User: Which surface of the Actinomycetota anti-sigma factor antagonist does this nanobody cover?

Target: MDGPSVNFELADHEVDEVTHVIELAGEVDLYTAPEFKERLVGLIEGGKRRLVVDLTRTTFIDSTTLGVLVGGVKRLRPLGGALALVCRDPNITKIFEITGLDRVFPIYATRTEALAGVSSAAT

Starting nanobody: QLQLVESGGGLVQAGGSMRLSCAASGSISTYIVGWHRQAPGKQRELVAAIINGIGGADDSVKGRFTISRDNTKNTVYLQMNSLKVEDTAVYYCARLGPGLFGYAYWGQGTQVTVSS

This is the structural model for those sequences.
Amino acid sequence: MDGPSVNFELADHEVDEVTHVIELAGEVDLYTAPEFKERLVGLIEGGKRRLVVDLTRTTFIDSTTLGVLVGGVKRLRPLGGALALVCRDPNITKIFEITGLDRVFPIYATRTEALAGVSSAAT
Amino acid sequence: QLQLVESGGGLVQAGGSMRLSCAASGSISTYIVGWHRQAPGKQRELVAAIINGIGGADDSVKGRFTISRDNTKNTVYLQMNSLKVEDTAVYYCARLGPGLFGYAYWGQGTQVTVSS
């Protein structure tokens, strides 16, 4: 049984030499976003170009976390890479639609769709 | 404990304008803040949101409602123009908090009534 006080989990796994999935769980906020940023930046610097960030098990994100995601897109764009999100919550996708952030990073309901999306968008 | 207090509601004629304010007891500058409304017999719906200085409004009120934030005053505003009877509702300010999909800090609401 995992420790009950840990609300944030980060896992990642390689799909291929340039494609990687980062899974976030629990609360991603000011205190936990630095760990996420370090992993994201490290993967890009290590050669990953097609990234999927899976928010399915995330219970909280804030604008600090959104800043990390935007920063990732900005790093990937000149490298010909792409970043996509997995999120099924219509409230979150509505916020992205209202603010226009869905044009910065595509959002998919499933990991399979997101992986296909980053493969076709990257050059 | 964060408190959100809405103000500025009331009665207005159709075609009129009104500005709602949401004053926070603490910093909201790094958080997603939204205005929601609930008309009688309807579910609460998001009508505008602001993230990191980027604001937007739902298509149903696009072009008429504008959200903005003054971080020095910990206040978020909703400017409502060209009001319609259908905009009659209780308007709630909310900060998305712990629990991305179920938690937000909510104000008590301010009534907006648009008369024809």

Reply: It covers a largely hydrophobic helical patch, including target Leu66, Ile92, Ile95 and Ile98, and the neighboring loop around Phe60. Numbering is sequential along each chain, with no antibody scheme. All structures and outcomes here are computed, and none has been checked by experiment.

User: Binder Asp58, in CDR2, forms a salt bridge with target Lys94 and rests against Ile98. What does D58F do?

Reply: It is strongly disfavored by the calculation, and no reliable binding arrangement emerges. Phenylalanine cannot pair with lysine's charge as aspartate does, and its bulk may add to the cost.

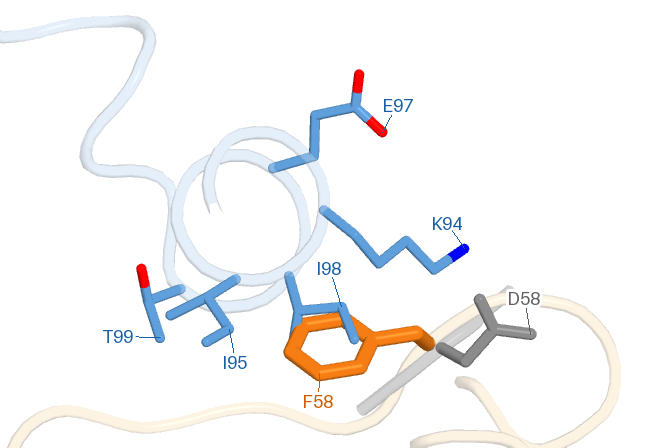
D58F overlaid on the parent pose, with the old side chain gray, the new one orange, and target residues including Lys94 and Ile98 blue. The close-ups each come from a single predicted structure, whose polar contacts are dashed; the text counts only contacts that most of the models share.

User: Binder Gly56, in CDR2, grazes target Ile98 and Thr99. What about G56S?

Reply: Computed binding goes down sharply, leaving the nanobody's placement uncertain. This position may lack room for a side chain, or need a backbone shape that glycine adopts most easily.

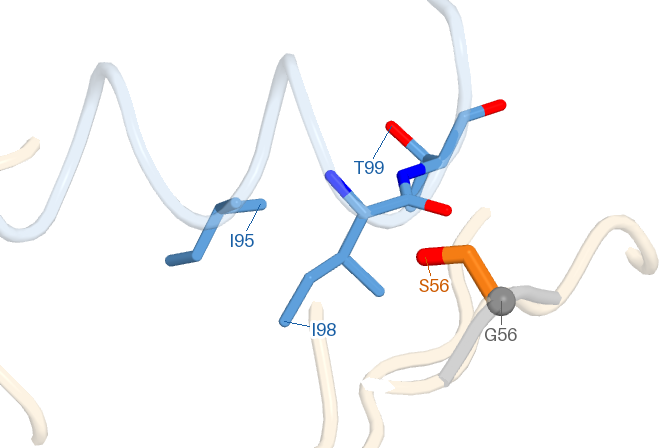
G56S overlaid on the parent pose, near target Ile95, Ile98 and Thr99.

User: In CDR3, Leu100 lies against target Ile61 and Ile92. How does L100I fare?

Reply: Computed binding is about level, so the parent sequence stays. Ile100 only brushes target Thr59, and binder Pro98 loses its contact with Phe60. This suggests that leucine's packing contributes little overall.

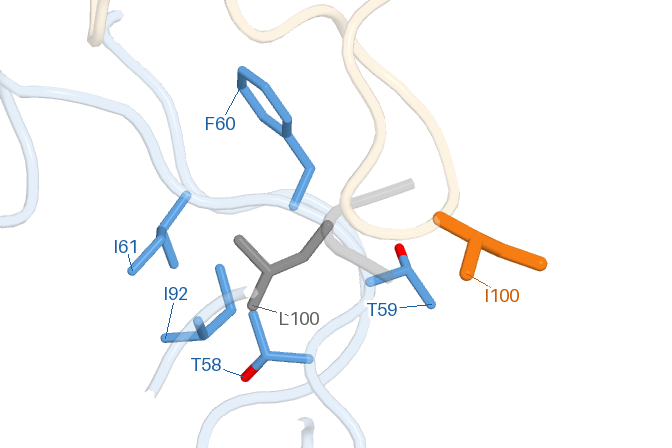
L100I beside target Thr59, Phe60, Ile61 and Ile92.

User: Ile51 in CDR2 nestles among target Ser63, Leu66, Ile95 and Thr99. What happens with I51Q?

Reply: The design is predicted to bind far more weakly and has no dependable pose. A polar amide probably pays heavily for shedding water in this mostly nonpolar spot.

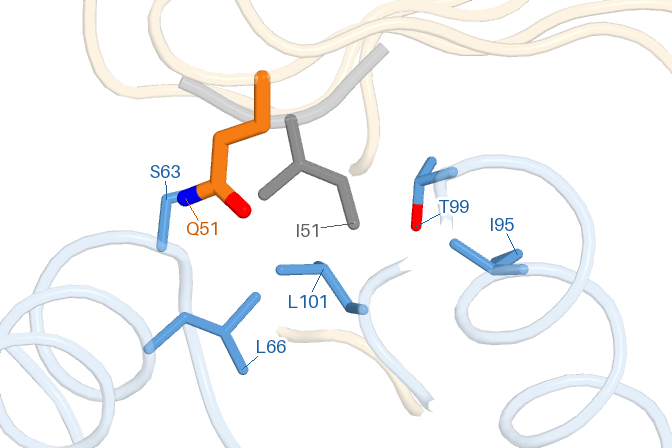
I51Q among target Ser63, Leu66, Ile95 and Thr99.

User: And A49D? That CDR2 alanine lightly touches target Ile95, Ile98 and Thr99.

Reply: This replacement is predicted to destabilize the complex severely. No convincing pose results, plausibly because a larger, charged group is forced against hydrophobic side chains.

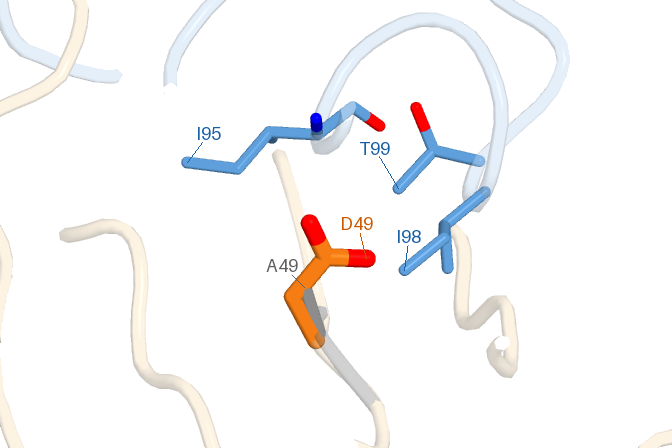
A49D overlaid on the parent pose, near target Ile95, Ile98 and Thr99.

User: Ala57 in CDR2 just reaches target Ile98. What does A57S change?

Reply: Computed binding hardly moves, and alanine is retained. Serine makes the same glancing contact, so a small hydroxyl seems tolerable here.

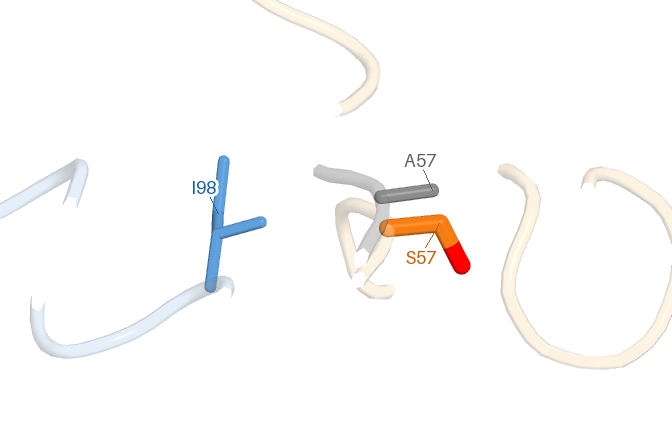
A57S next to target Ile98.

User: Asn52 in CDR2 skims target Ser63. How does N52G compare?

Reply: It is predicted to bind much more tightly and becomes the parent sequence. Gly52 still only skims Ser63, while binder Ala49 gains packing against target Ile95 and binder Pro98 loses its contact with Phe60. Removing the side chain may let CDR2 settle better against the helices.

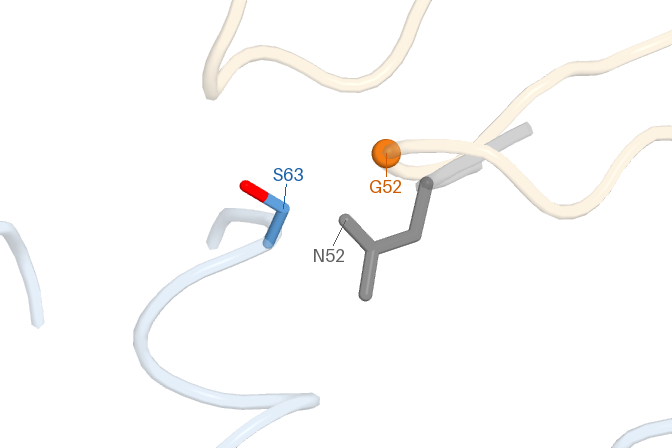
N52G next to target Ser63.

User: Binder Ala57 still grazes target Ile98. What about A57I?

Reply: Computed binding goes down, so the replacement is dropped. Isoleucine touches Ile98 just as lightly, and the contacts don't explain the loss. Since serine is tolerated, branched bulk may strain the loop.

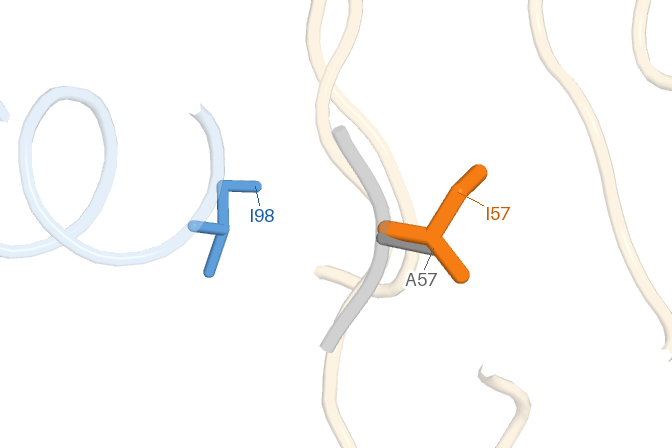
A57I next to target Ile98.

User: Binder Leu100 now only brushes target Thr59 and Asp89. What does L100N do?

Reply: The calculation favors it, and it joins N52G in the parent sequence. Asn100 keeps those light contacts, while neighboring binder Phe101 gains a backbone-to-backbone hydrogen bond with target Thr59. A polar residue may suit this loosely packed position and help the backbones align.

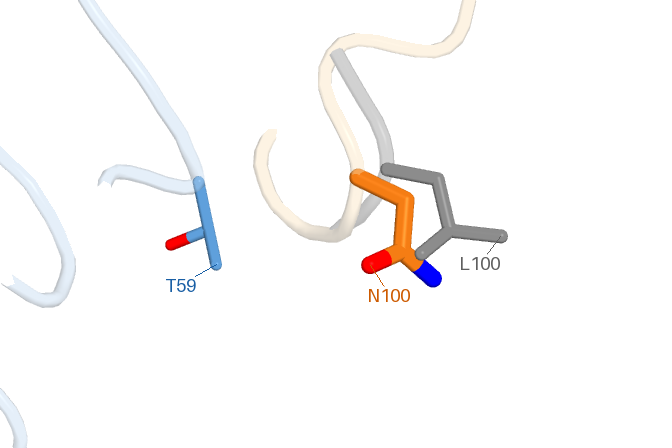
L100N beside target Thr59.

User: Thr30 in CDR1 hydrogen-bonds through its backbone to target Ser63. How does T30N fare?

Reply: Predicted binding is essentially unchanged, and threonine stays. Asn30 keeps the backbone bonds and adds a side-chain bond to Ser63, which perhaps only repays the cost of leaving water.

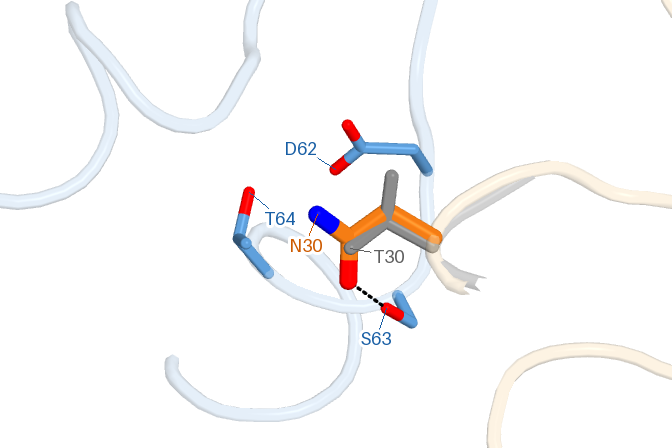
T30N near target Asp62, Ser63 and Thr64.

User: What about G56Y, at the binder glycine that lightly meets target Ile98 and Thr99?

Reply: The design is heavily disfavored by the calculation and cannot be placed reliably. With both serine and tyrosine so costly, the position probably depends on glycine's tiny size or backbone freedom.

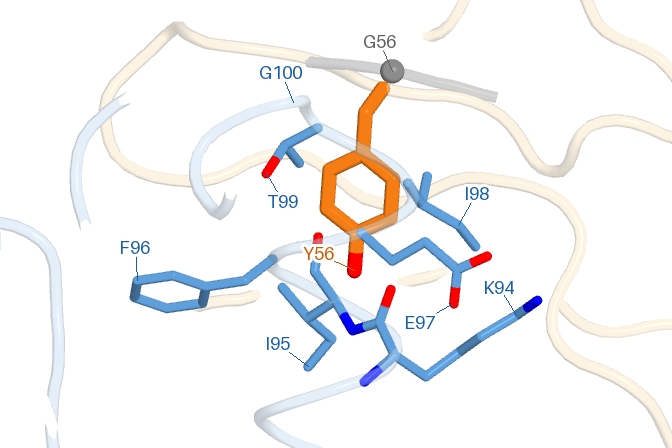
G56Y overlaid on the parent pose, near target Ile95, Ile98 and Thr99.

User: Binder Asp58 pairs with target Lys94 and leans on Ile98. What does D58E give?

Reply: Computed binding holds steady, so aspartate remains. Glu58 keeps the salt bridge but gives up packing against Ile98, which binder Ala49 picks up. Taken with D58F, this suggests that negative charge matters more than exact length.

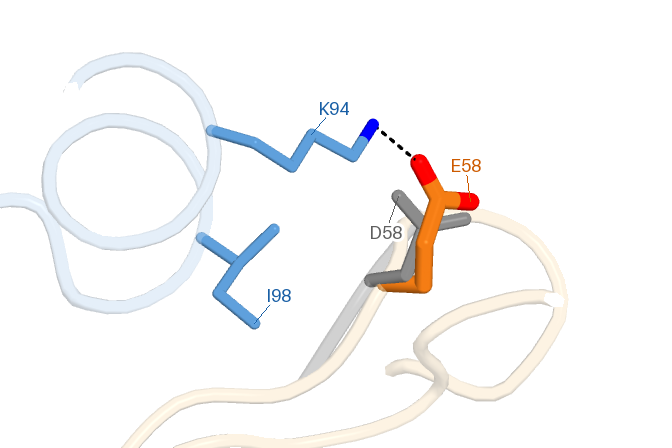
D58E beside target Lys94 and Ile98.

User: Ile54 in CDR2 now rests against target Leu101. And I54V?

Reply: The calculation shows no real preference, and isoleucine is kept. Valine also reaches Leu101, so the shorter hydrophobic side chain appears sufficient.

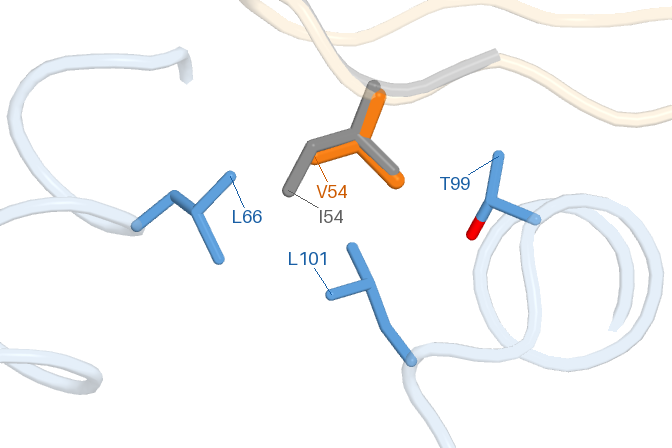
I54V near target Leu66, Thr99 and Leu101.

User: Phe101 in CDR3 contacts target Thr58 through Ile61, Asp89 and Ile92, and its backbone bonds to Thr59 and Asn91. What happens with F101M?

Reply: It is predicted to bind about equally well, leaving the parent sequence as it is. Methionine preserves the backbone bonds but no longer presses against Phe60 or Asp89. The aromatic ring seems dispensable.

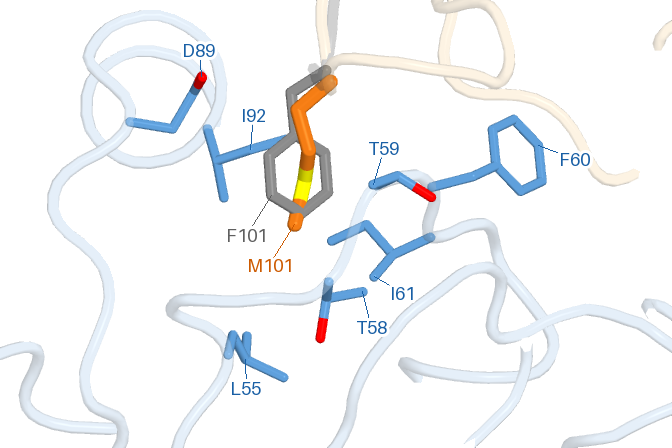
F101M among target Thr58, Thr59, Ile61 and Ile92.

User: How about F101N, replacing that same phenylalanine against the target loop?

Reply: This is predicted to stabilize the complex and is carried forward. Asn101 retains the backbone bonds and sits against target Thr59, Asp89 and Ile92, while its side chain hydrogen-bonds to the backbone of Thr58 and Phe60. Those bonds, which neither phenylalanine nor methionine makes, probably account for the gain.

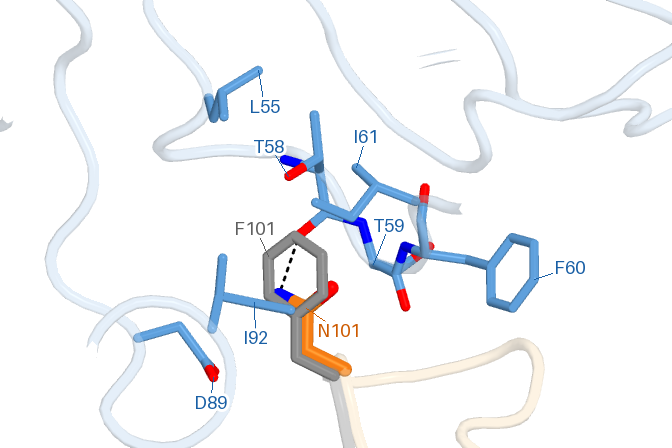
F101N among target Thr58, Thr59, Phe60, Asp89 and Ile92.

User: Binder Gly52 makes faint contact with target Ser63. What does G52V do?

Reply: Computed binding goes down steeply, so glycine stays. Valine packs against Ser63, but binder Ile51 loses its contact with target Asp62. Like asparagine, valine may keep the loop from seating well.

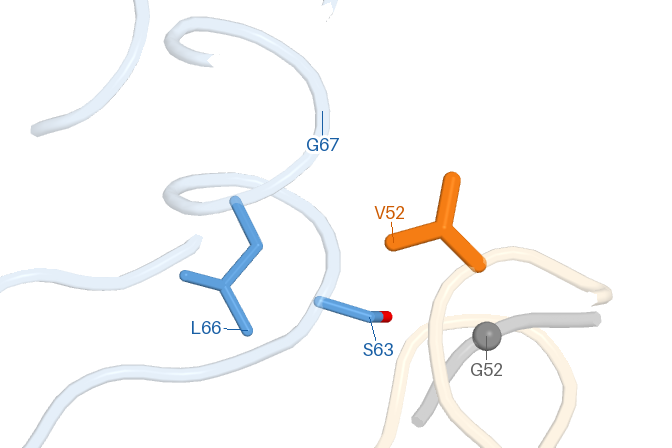
G52V near target Ser63, Leu66 and Gly67.

User: Which design comes out best overall?

Reply: The one carrying N52G+L100N+F101N, which has a confidently modelled interface and is predicted to bind far more tightly than the start.

Its sequence: QLQLVESGGGLVQAGGSMRLSCAASGSISTYIVGWHRQAPGKQRELVAAIIGGIGGADDSVKGRFTISRDNTKNTVYLQMNSLKVEDTAVYYCARLGPGNNGYAYWGQGTQVTVSS

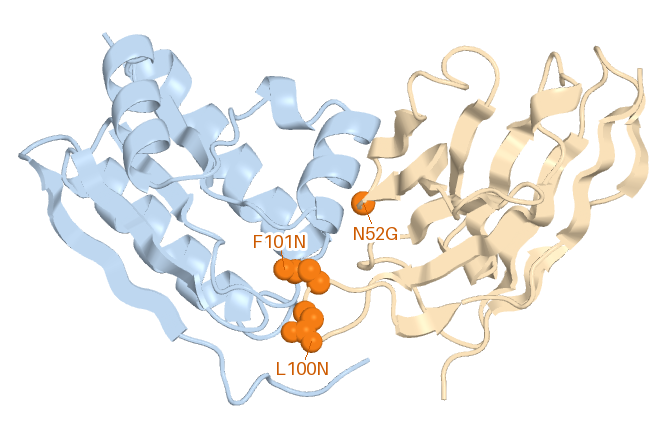
The whole final complex, with the target pale blue, the binder pale orange, and the N52G+L100N+F101N replacements as orange spheres.

User: What does this target want from a binder?

Reply: The predictions favor nonpolar side chains over the helices: binder Ile32 and Ala49 against target Ile95, framework Leu46 against Ile98, Ile51 against Leu66, and isoleucine or valine at 54 against Leu101. They also favor an acidic residue at binder position 58 to pair with target Lys94.

Around the target's loop, they favor hydrogen bonds. Binder Thr30 holds Ser63 through its backbone, the backbone of binder residues 99 to 101 bonds to Thr59, and asparagine is preferred at both 100 and 101, the latter reaching the target backbone with its amide.

They also favor glycine at binder positions 52 and 56 and a small residue at 57. The changes to avoid, by these predictions, are side chains on those glycines, a branched hydrophobe at 57, a negative charge at 49, a polar amide at 51, and an aromatic ring in place of the acid at 58.